# Mutating a nanobody against a Mesorhizobium CdiI protein

The target was a CdiI immunity protein domain-containing protein from Mesorhizobium.

Target sequence: MTDAVEDTEEPISAILLNQRYRNHLIGYFSWVSSFQEQREYQATVPLVHVPHEAFNQWEDYASDRILDHYVEPVFSKDEQEALRAFRDVWNSASDDTPQRLPSLEELIGTESWERLRIAAEKALEVFMRRGPFDWDREEFPMH

Starting nanobody, numbered sequentially along the chain: EVQLVESGGGVVQPGGSLRLSCVASRISIKYAWMAWYRQTPGNQRDWLATIFGSGRKFYADSVKGRFTVSRDNAKNTVYLQMNSLRPEDTALYYCRDVSGSYWGQGTLVTVSS

Here is the predicted structure of the unmutated complex.
């Protein structure tokens, strides 16, 4: 059965939008933190350059402007700190990566790619203290 | 459509154990982000455990050390092993495919003497 979403009359709330971005970030941290998942991703979609996706998805979810909107109650203070800590490592990895981005297998085992994986793992551990939230129902009513 | 069917719920005494199963159809759970939740009347669903595609597992503090999530890819099934059960574990338990936002219909666990 296909779920039909009718949203032409009401914009999505800021709370629900942040819940969805938070879930996307958990998924992102999960696959970036695991070379096994990175390899599976590359094997499943061979026309996609997975190292580019590791950088592009972060910019899609968490550009500097977007990060300012990730606030309580959806993002705890610890989760906000974890995003900024990951961003610092992401920026360093982006700066250290060759002008032409190498293949995934060339990056696995490098110091900069290992630092990125570890930073994603640390962020995942912080976010998984509370786990994922609902995609379609607000969990944080504002009175 | 995607279906998740939970089973294995029942009535058990405090200190007892149960194993819940979640059989998936129309999706492969191999490498899927799967989770278990529970719900008591009048409350929102509480997240309990997650197993990621990598096989990494995470637990809410309330169940850490007592509950174990696992996966059998050949059976397309996710499990929740629940040990040292307490009356406050009484709830309707749900399996979820988090990425697809699919839920099962739930299986009831009652812990009472």
């Amino acid at each position: 059965m296909t779920d039909a979403v009718e949203d032409t009359e009401e914009p999505i709330s800021a709370i629900l939008l942040n819940q969805r971005y938070r879930n996307h970030l958990i998924g992102y941290f999960s696959w970036v933190s695991s070379f096994q998942e990175q390899r599976e991703y590359q094997a499943t979609v061979p026309l996609v350059h997975v190292p580019h996706e590791a950088f592009n998805q972060w910019e899609d979810y968490a550009s500097d402007r977007i990060l300012d909107h990730y606030v309580e109650p959806v993002f705890s203070k610890d989760e906000q700190e974890a995003l900024r800590a990951f961003r610092d490592v992401w920026n360093s990895a982006s700066d250290d990566t060759p002008q032409r981005l190498p293949s995934l297998e060339e990056l696995i085992g490098t110091e900069s790619w290992e630092r990125l994986r570890i930073a994603a793992e640390k962020a995942l551990e912080v976010f998984m203290r509370r786990g994922p939230f609902d995609w379609d129902r607000e969990e944080f009513p504002m009175h | 459509e995607v279906q998740l069917v939970e089973s294995g719920g029942g009535v058990v005494q405090p200190g007892g154990s149960l194993r819940l199963s979640c059989v998936a159809s129309r999706i492969s759970i191999k490498y899927a982000w799967m989770a278990w939740y529970r719900q008591t009347p009048g409350n929102q669903r509480d997240w309990l455990a997650t197993i990621f595609g990598s096989g990494r597992k995470f637990y809410a503090d309330s169940v850490k050390g007592r509950f174990t999530v696992s996966r059998d890819n050949a059976k397309n099934t996710v499990y929740l092993q629940m040990n040292s059960l307490r009356p406050e574990d009484t709830a309707l338990y749900y399996c979820r495919d988090v990425s697809g936002s699919y839920w099962g219909q739930g299986t009831l666990v009652t812990v009472s003497s």

All structures and outcomes described here were computed rather than measured.

1. F52P replaced a phenylalanine in the binder's CDR2 loop that lay against target residues I26, S30, L124 and M128. The mutant ended up with far worse predicted binding than its parent, the starting design. It could not be placed reliably on the target. Proline probably left this largely hydrophobic patch uncovered, and may also have strained the backbone.

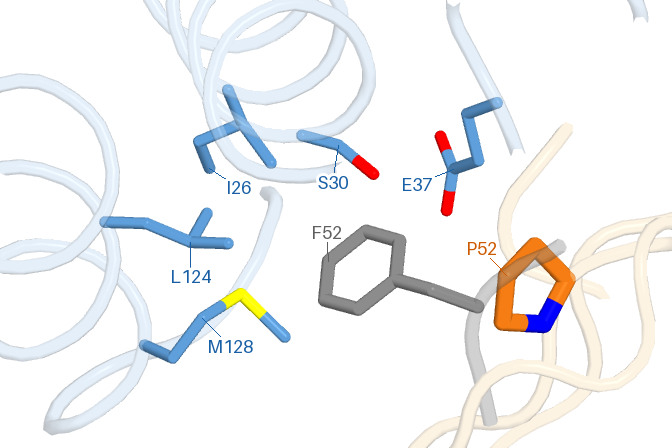
F52P beside target I26, S30, L124 and M128, with the old side chain in gray, the new one in orange and target residues in blue. In every panel, a dashed line is a polar contact in that particular model; the text counts only contacts that most of the models share.

2. F52L exchanged the same ring, with the same target neighbors, for leucine. Following this mutation, the binder was predicted to bind far more weakly. Again no dependable binding arrangement emerged. Since leucine is also hydrophobic, the patch seemed to need the size or flat shape of phenylalanine as well.

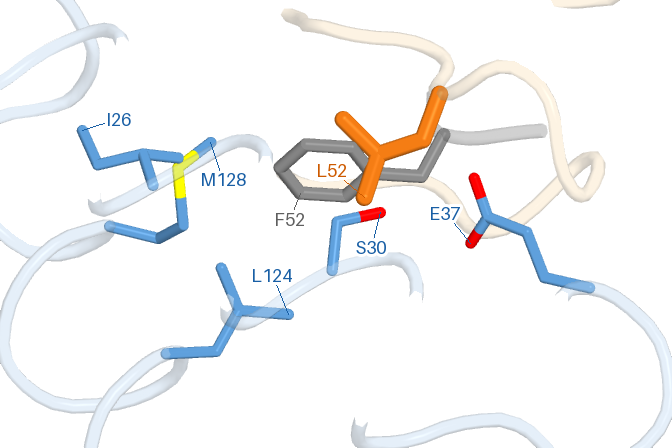
F52L with target I26, S30, L124 and M128.

3. F58V shortened another CDR2 phenylalanine, which rested on L124, E125 and M128 of a target helix. When it was introduced into the parent, predicted binding declined steeply. The mutant's position on the target was uncertain, and valine was probably too short to cover the helix as the ring had.

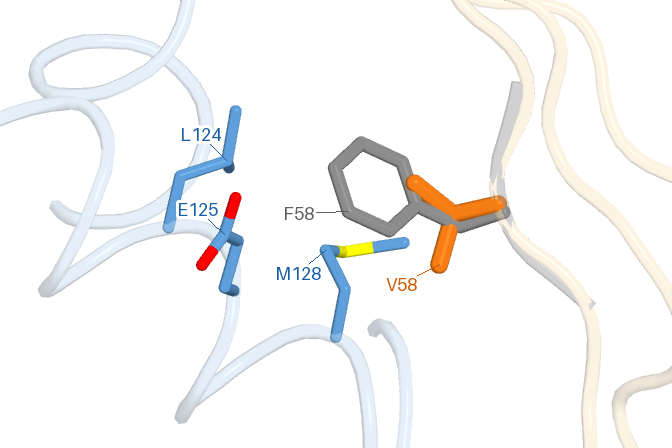
F58V laid onto the parent's pose, with target L124, E125 and M128.

4. G53S added a small polar side chain where a CDR2 glycine had only grazed target Q36 and E37. The prediction was an improvement on the parent. S53 made a backbone hydrogen bond to target Q36 and another hydrogen bond to target E40, while binder Y31 lost its own bond to E40. The new bonds may have outweighed that loss. This mutant became the parent.

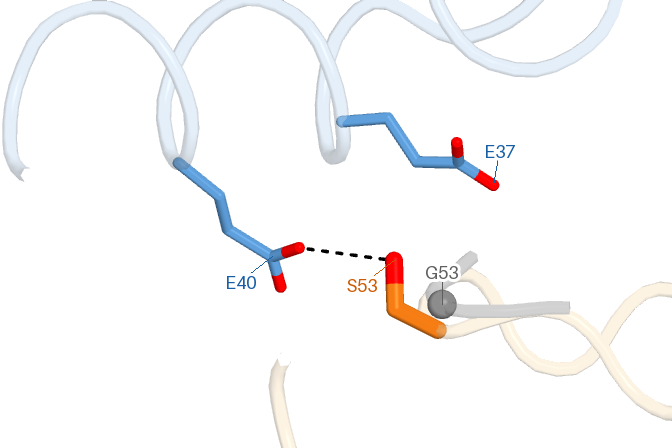
G53S with target E37 and E40.

5. Y31M/S99K changed a CDR1 tyrosine lying against target E40 and a CDR3 serine with no lasting target contact. Of parent and mutant, the better predicted binder was the mutant, and both mutations were carried forward. M31 still leaned on E40, K99 found no steady partner, and binder S101 loosened its contact with target W135. These contacts did not explain the gain, and neither mutation could be credited alone.

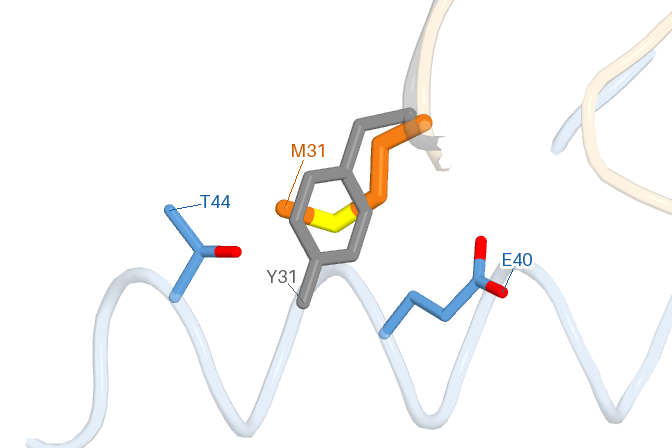
Y31M with target E40 and T44.

6. T50N/F52W altered two CDR2 residues that both touched target M128, with F52 also covering target I26, S30 and L124. With these mutations built in, the binder was expected to be a far looser partner. No reliable complex was obtained. Tryptophan may have been too bulky, or asparagine too polar, but their effects could not be separated.

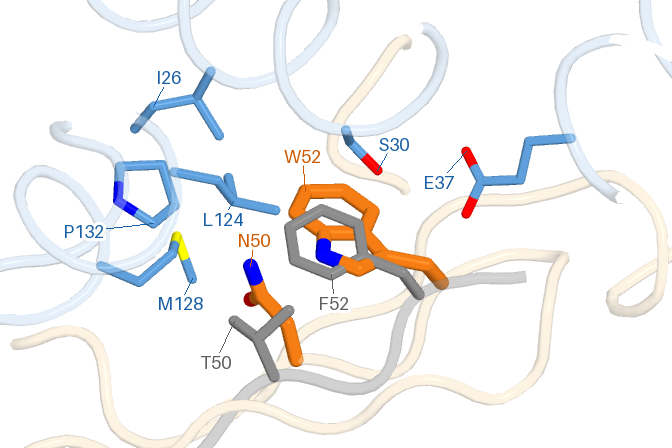
T50N/F52W with target I26, S30, L124, M128 and P132.

7. F58W enlarged the ring that sat on target L124, E125 and M128. The binder ended up far worse in predicted binding. W58 reached the same residues, but binder W33 lost contact with target P132, and binder S53 lost its hydrogen bond to target E40. The larger ring probably fitted only by shifting other parts of the interface.

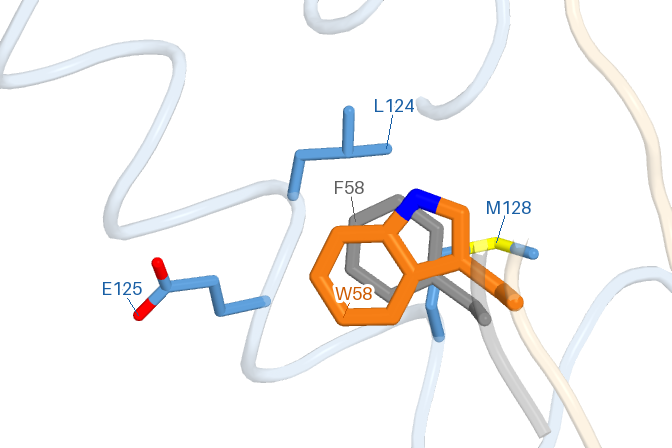
F58W with target L124, E125 and M128.

8. M31N/S54Y replaced the methionine against target E40 and a CDR2 serine that nestled against target E37 and hydrogen-bonded to it. Following these mutations, modelled binding was far weaker. N31 made no stable contact, while Y54 spread over target Q36, E37 and E40 without the hydrogen bond. Binder W33, F52 and S53 also lost their respective links to target P132, L124 and E40. Crowding by tyrosine was a plausible cause, though N31 may have contributed.

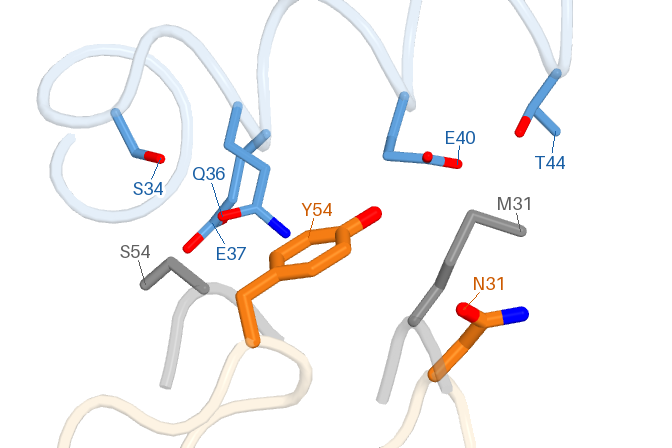
M31N/S54Y with target Q36, E37, E40 and T44.

9. S53P/S101G changed the serine bonded to target Q36 and E40, along with a CDR3 serine that brushed target W135 and D136. When the pair was introduced, predicted binding held roughly steady, and the parent was kept. P53 retained the backbone bond to Q36 and traded the E40 bond for contact with target E37, while G101 still skimmed W135. Neither serine hydroxyl appeared essential.

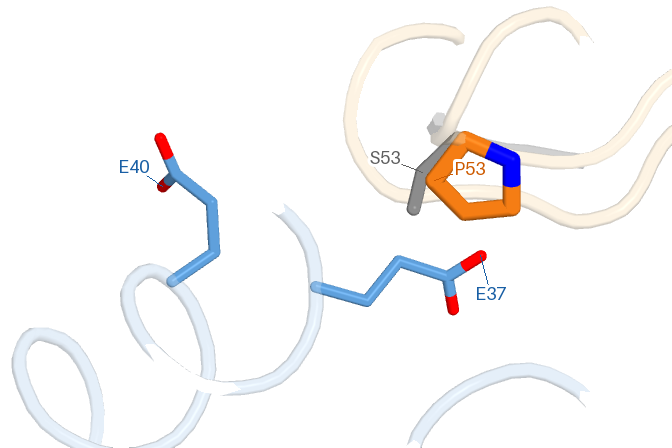
S53P with target E37 and E40.

10. S53G restored the original glycine in place of the serine bonded to target Q36 and E40. The prediction showed essentially no change from the parent, so S53 stayed. G53 made only glancing contact with target Q36 and E37. The contacts did not explain why serine had helped earlier yet was dispensable now; its value may have depended on Y31 or S99, both since replaced.

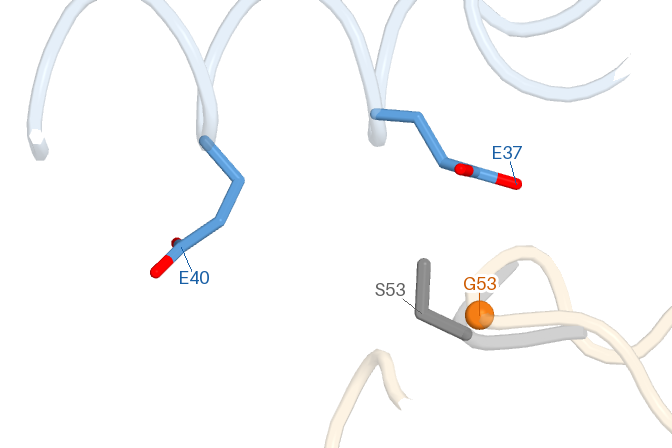
S53G with target E37 and E40.

11. R56S removed a CDR2 arginine that lightly touched target E121. Of the two designs, the better predicted binder was the parent. S56 had no consistent target contact, and binder W33 came away from target P132. Opposite charges attract without close packing, so the arginine may have contributed more than its faint contact suggested.

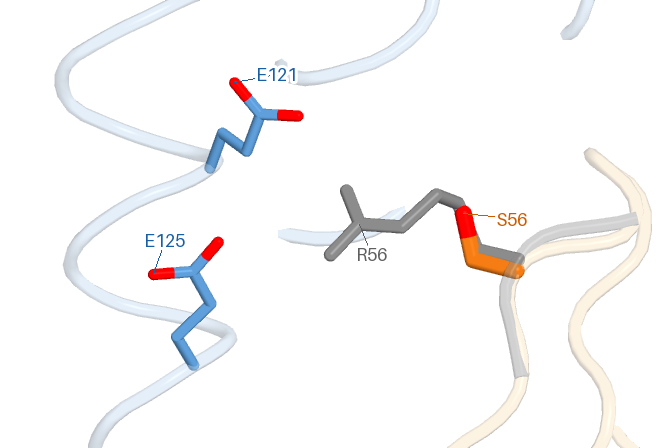
R56S with target E121 and E125.

12. S53R put a long, positive side chain in place of the serine bonded to target Q36 and E40. This made the binder a looser partner in the prediction. R53 lay against target E37, but both hydrogen bonds disappeared and no salt bridge formed. Because glycine had given up those bonds harmlessly, the likelier problem was arginine's bulk.

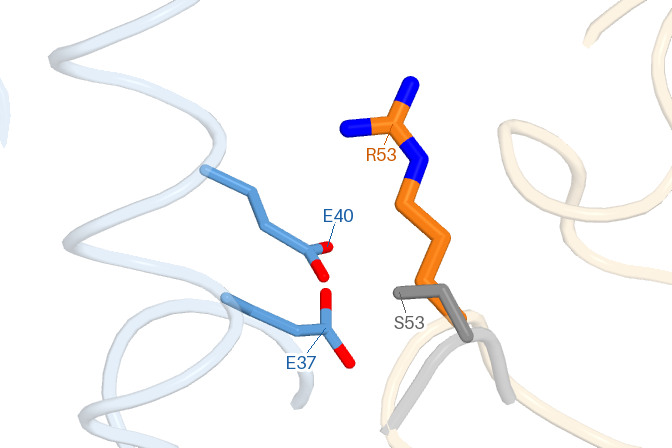
S53R with target E37 and E40.

13. R96E reversed the charge of a CDR3 residue that skirted the target loop at P132, F133, D134 and W135. The mutant ended up with better predicted binding and became the parent. E96 itself only grazed W135, but binder framework residue R45 gained a salt bridge to target D134, and binder S101 settled back against W135. The benefit therefore seemed indirect: replacing R96 may have relieved crowding or repulsion that had kept R45 from the loop.

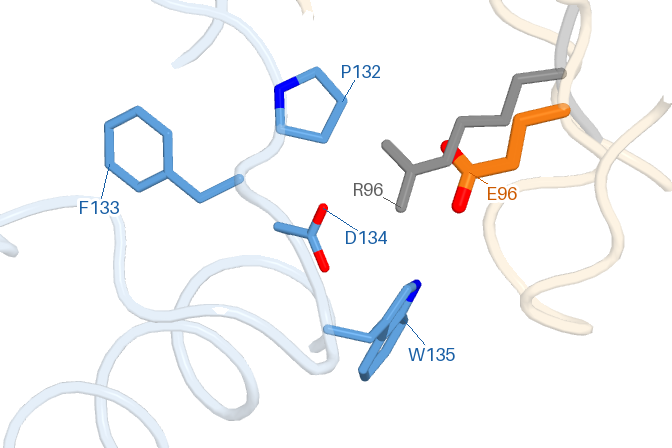
R96E with target P132, F133, D134 and W135.

14. F58T swapped the ring on target L124, E125 and M128 for a small polar residue. Following the swap, the binder was predicted to bind far more weakly. As with valine, no trustworthy placement was found, probably because a short, branched side chain could not replace the aromatic surface.

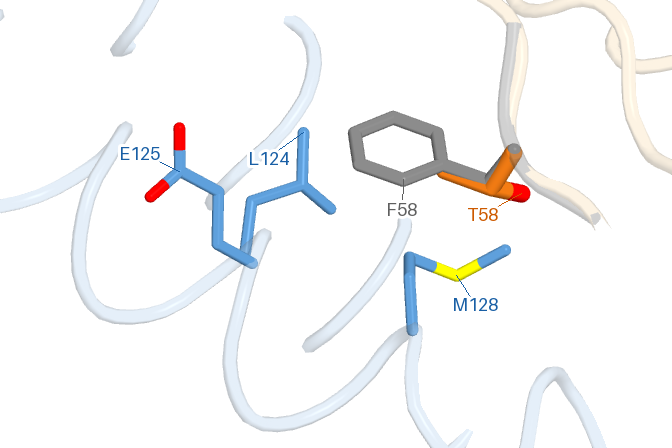
F58T laid onto the parent's pose, with target L124, E125 and M128.

15. R56E reversed the charge of an arginine that now brushed target S33, E121, L124 and E125. When it entered the parent, predicted binding declined sharply. E56 sat close to the similarly charged E121. Repulsion apparently outweighed new hydrogen bonds from binder Y37 to the target P132 backbone and from binder S53 to target E37. Together with R56S, this suggested that position 56 preferred positive to neutral, and neutral to negative.

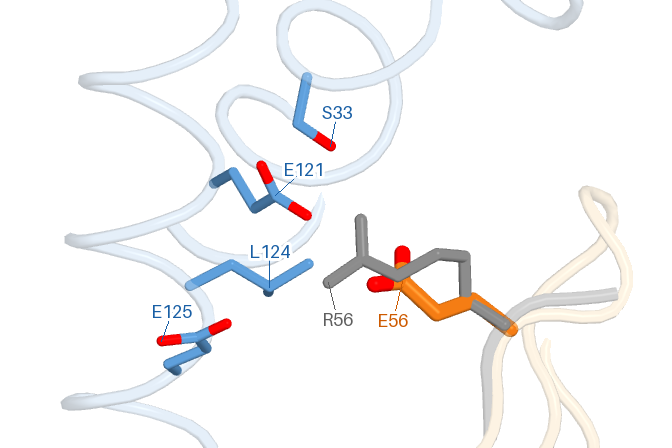
R56E with target S33, E121, L124 and E125.

16. M31R/E96L replaced the methionine on target E40 and the glutamate at the edge of target W135. The computed result was a step back from the parent. Neither new residue held a target contact, and binder R45 lost its salt bridge to target D134, although binder Y37 gained a hydrogen bond to the target P132 backbone. Losing either the bridge or the E40 contact could have been responsible.

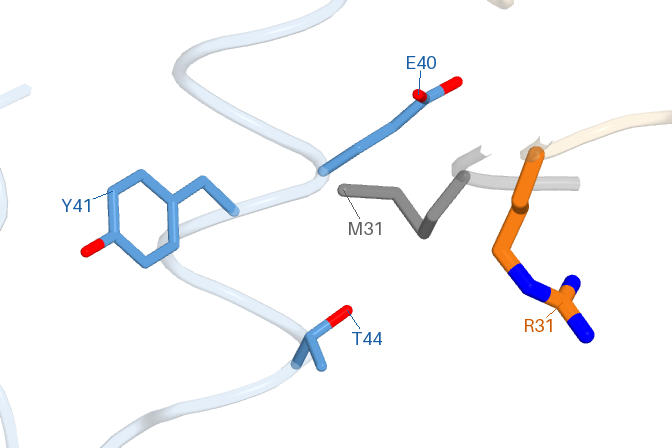
M31R with target E40, Y41 and T44.

17. T50I put a larger, more hydrophobic residue in place of the threonine touching target M128. With it, the binder was expected to be a far looser partner. I50 still met M128, but binder M31 lost contact with target E40. Extra bulk may have tilted the binder, though the contacts alone did not account for so large a drop.

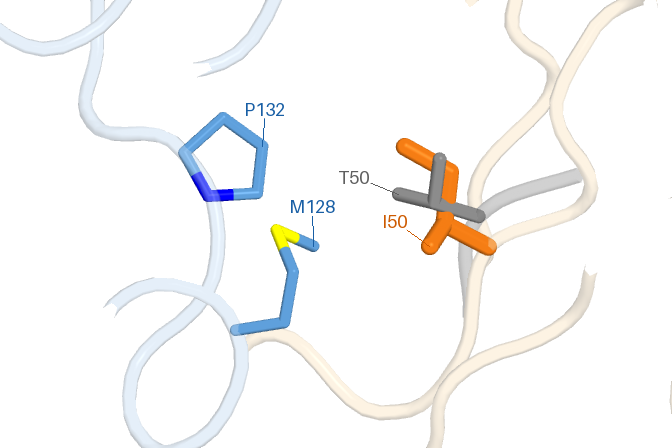
T50I with target M128 and P132.

The best design was mutant 13, which carried Y31M/G53S/R96E/S99K. Its interface was modelled with confidence, and it was predicted to bind far better than the starting nanobody.

Final sequence: EVQLVESGGGVVQPGGSLRLSCVASRISIKMAWMAWYRQTPGNQRDWLATIFSSGRKFYADSVKGRFTVSRDNAKNTVYLQMNSLRPEDTALYYCEDVKGSYWGQGTLVTVSS

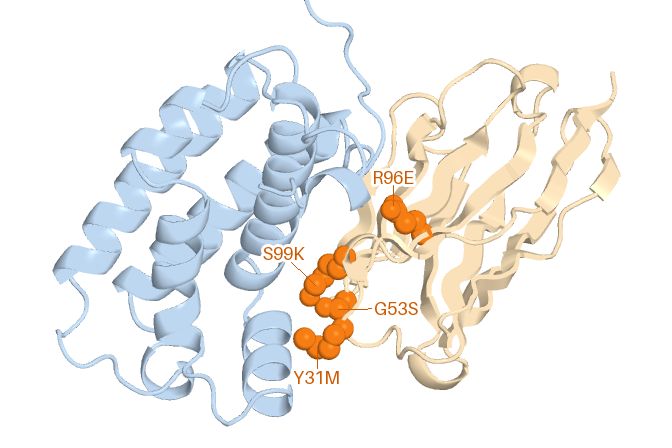
The whole final complex, with the target in pale blue, the binder in pale orange and side chains that differ from the start as orange spheres.

The predictions favored a binder that covered the target's hydrophobic patch around I26, L124 and M128 with closely fitted side chains: phenylalanine at binder positions 52 and 58, and a small threonine at 50. Binder W33, W47 and V98, never varied, extended this contact to the target loop around P132. Toward the acidic target surface, the favored binder had serine at 54 bonding to E37, methionine at 31 against E40, a compact residue at 53 and a positive charge at 56 near E121, although positions 31 and 54 were changed only in double mutants. Glutamate was preferred at binder position 96, where it accompanied a salt bridge from binder R45 to target D134. The changes to avoid were shrinking or enlarging the phenylalanines, adding bulk at 50, 53 or probably 54, and placing a negative charge at 56.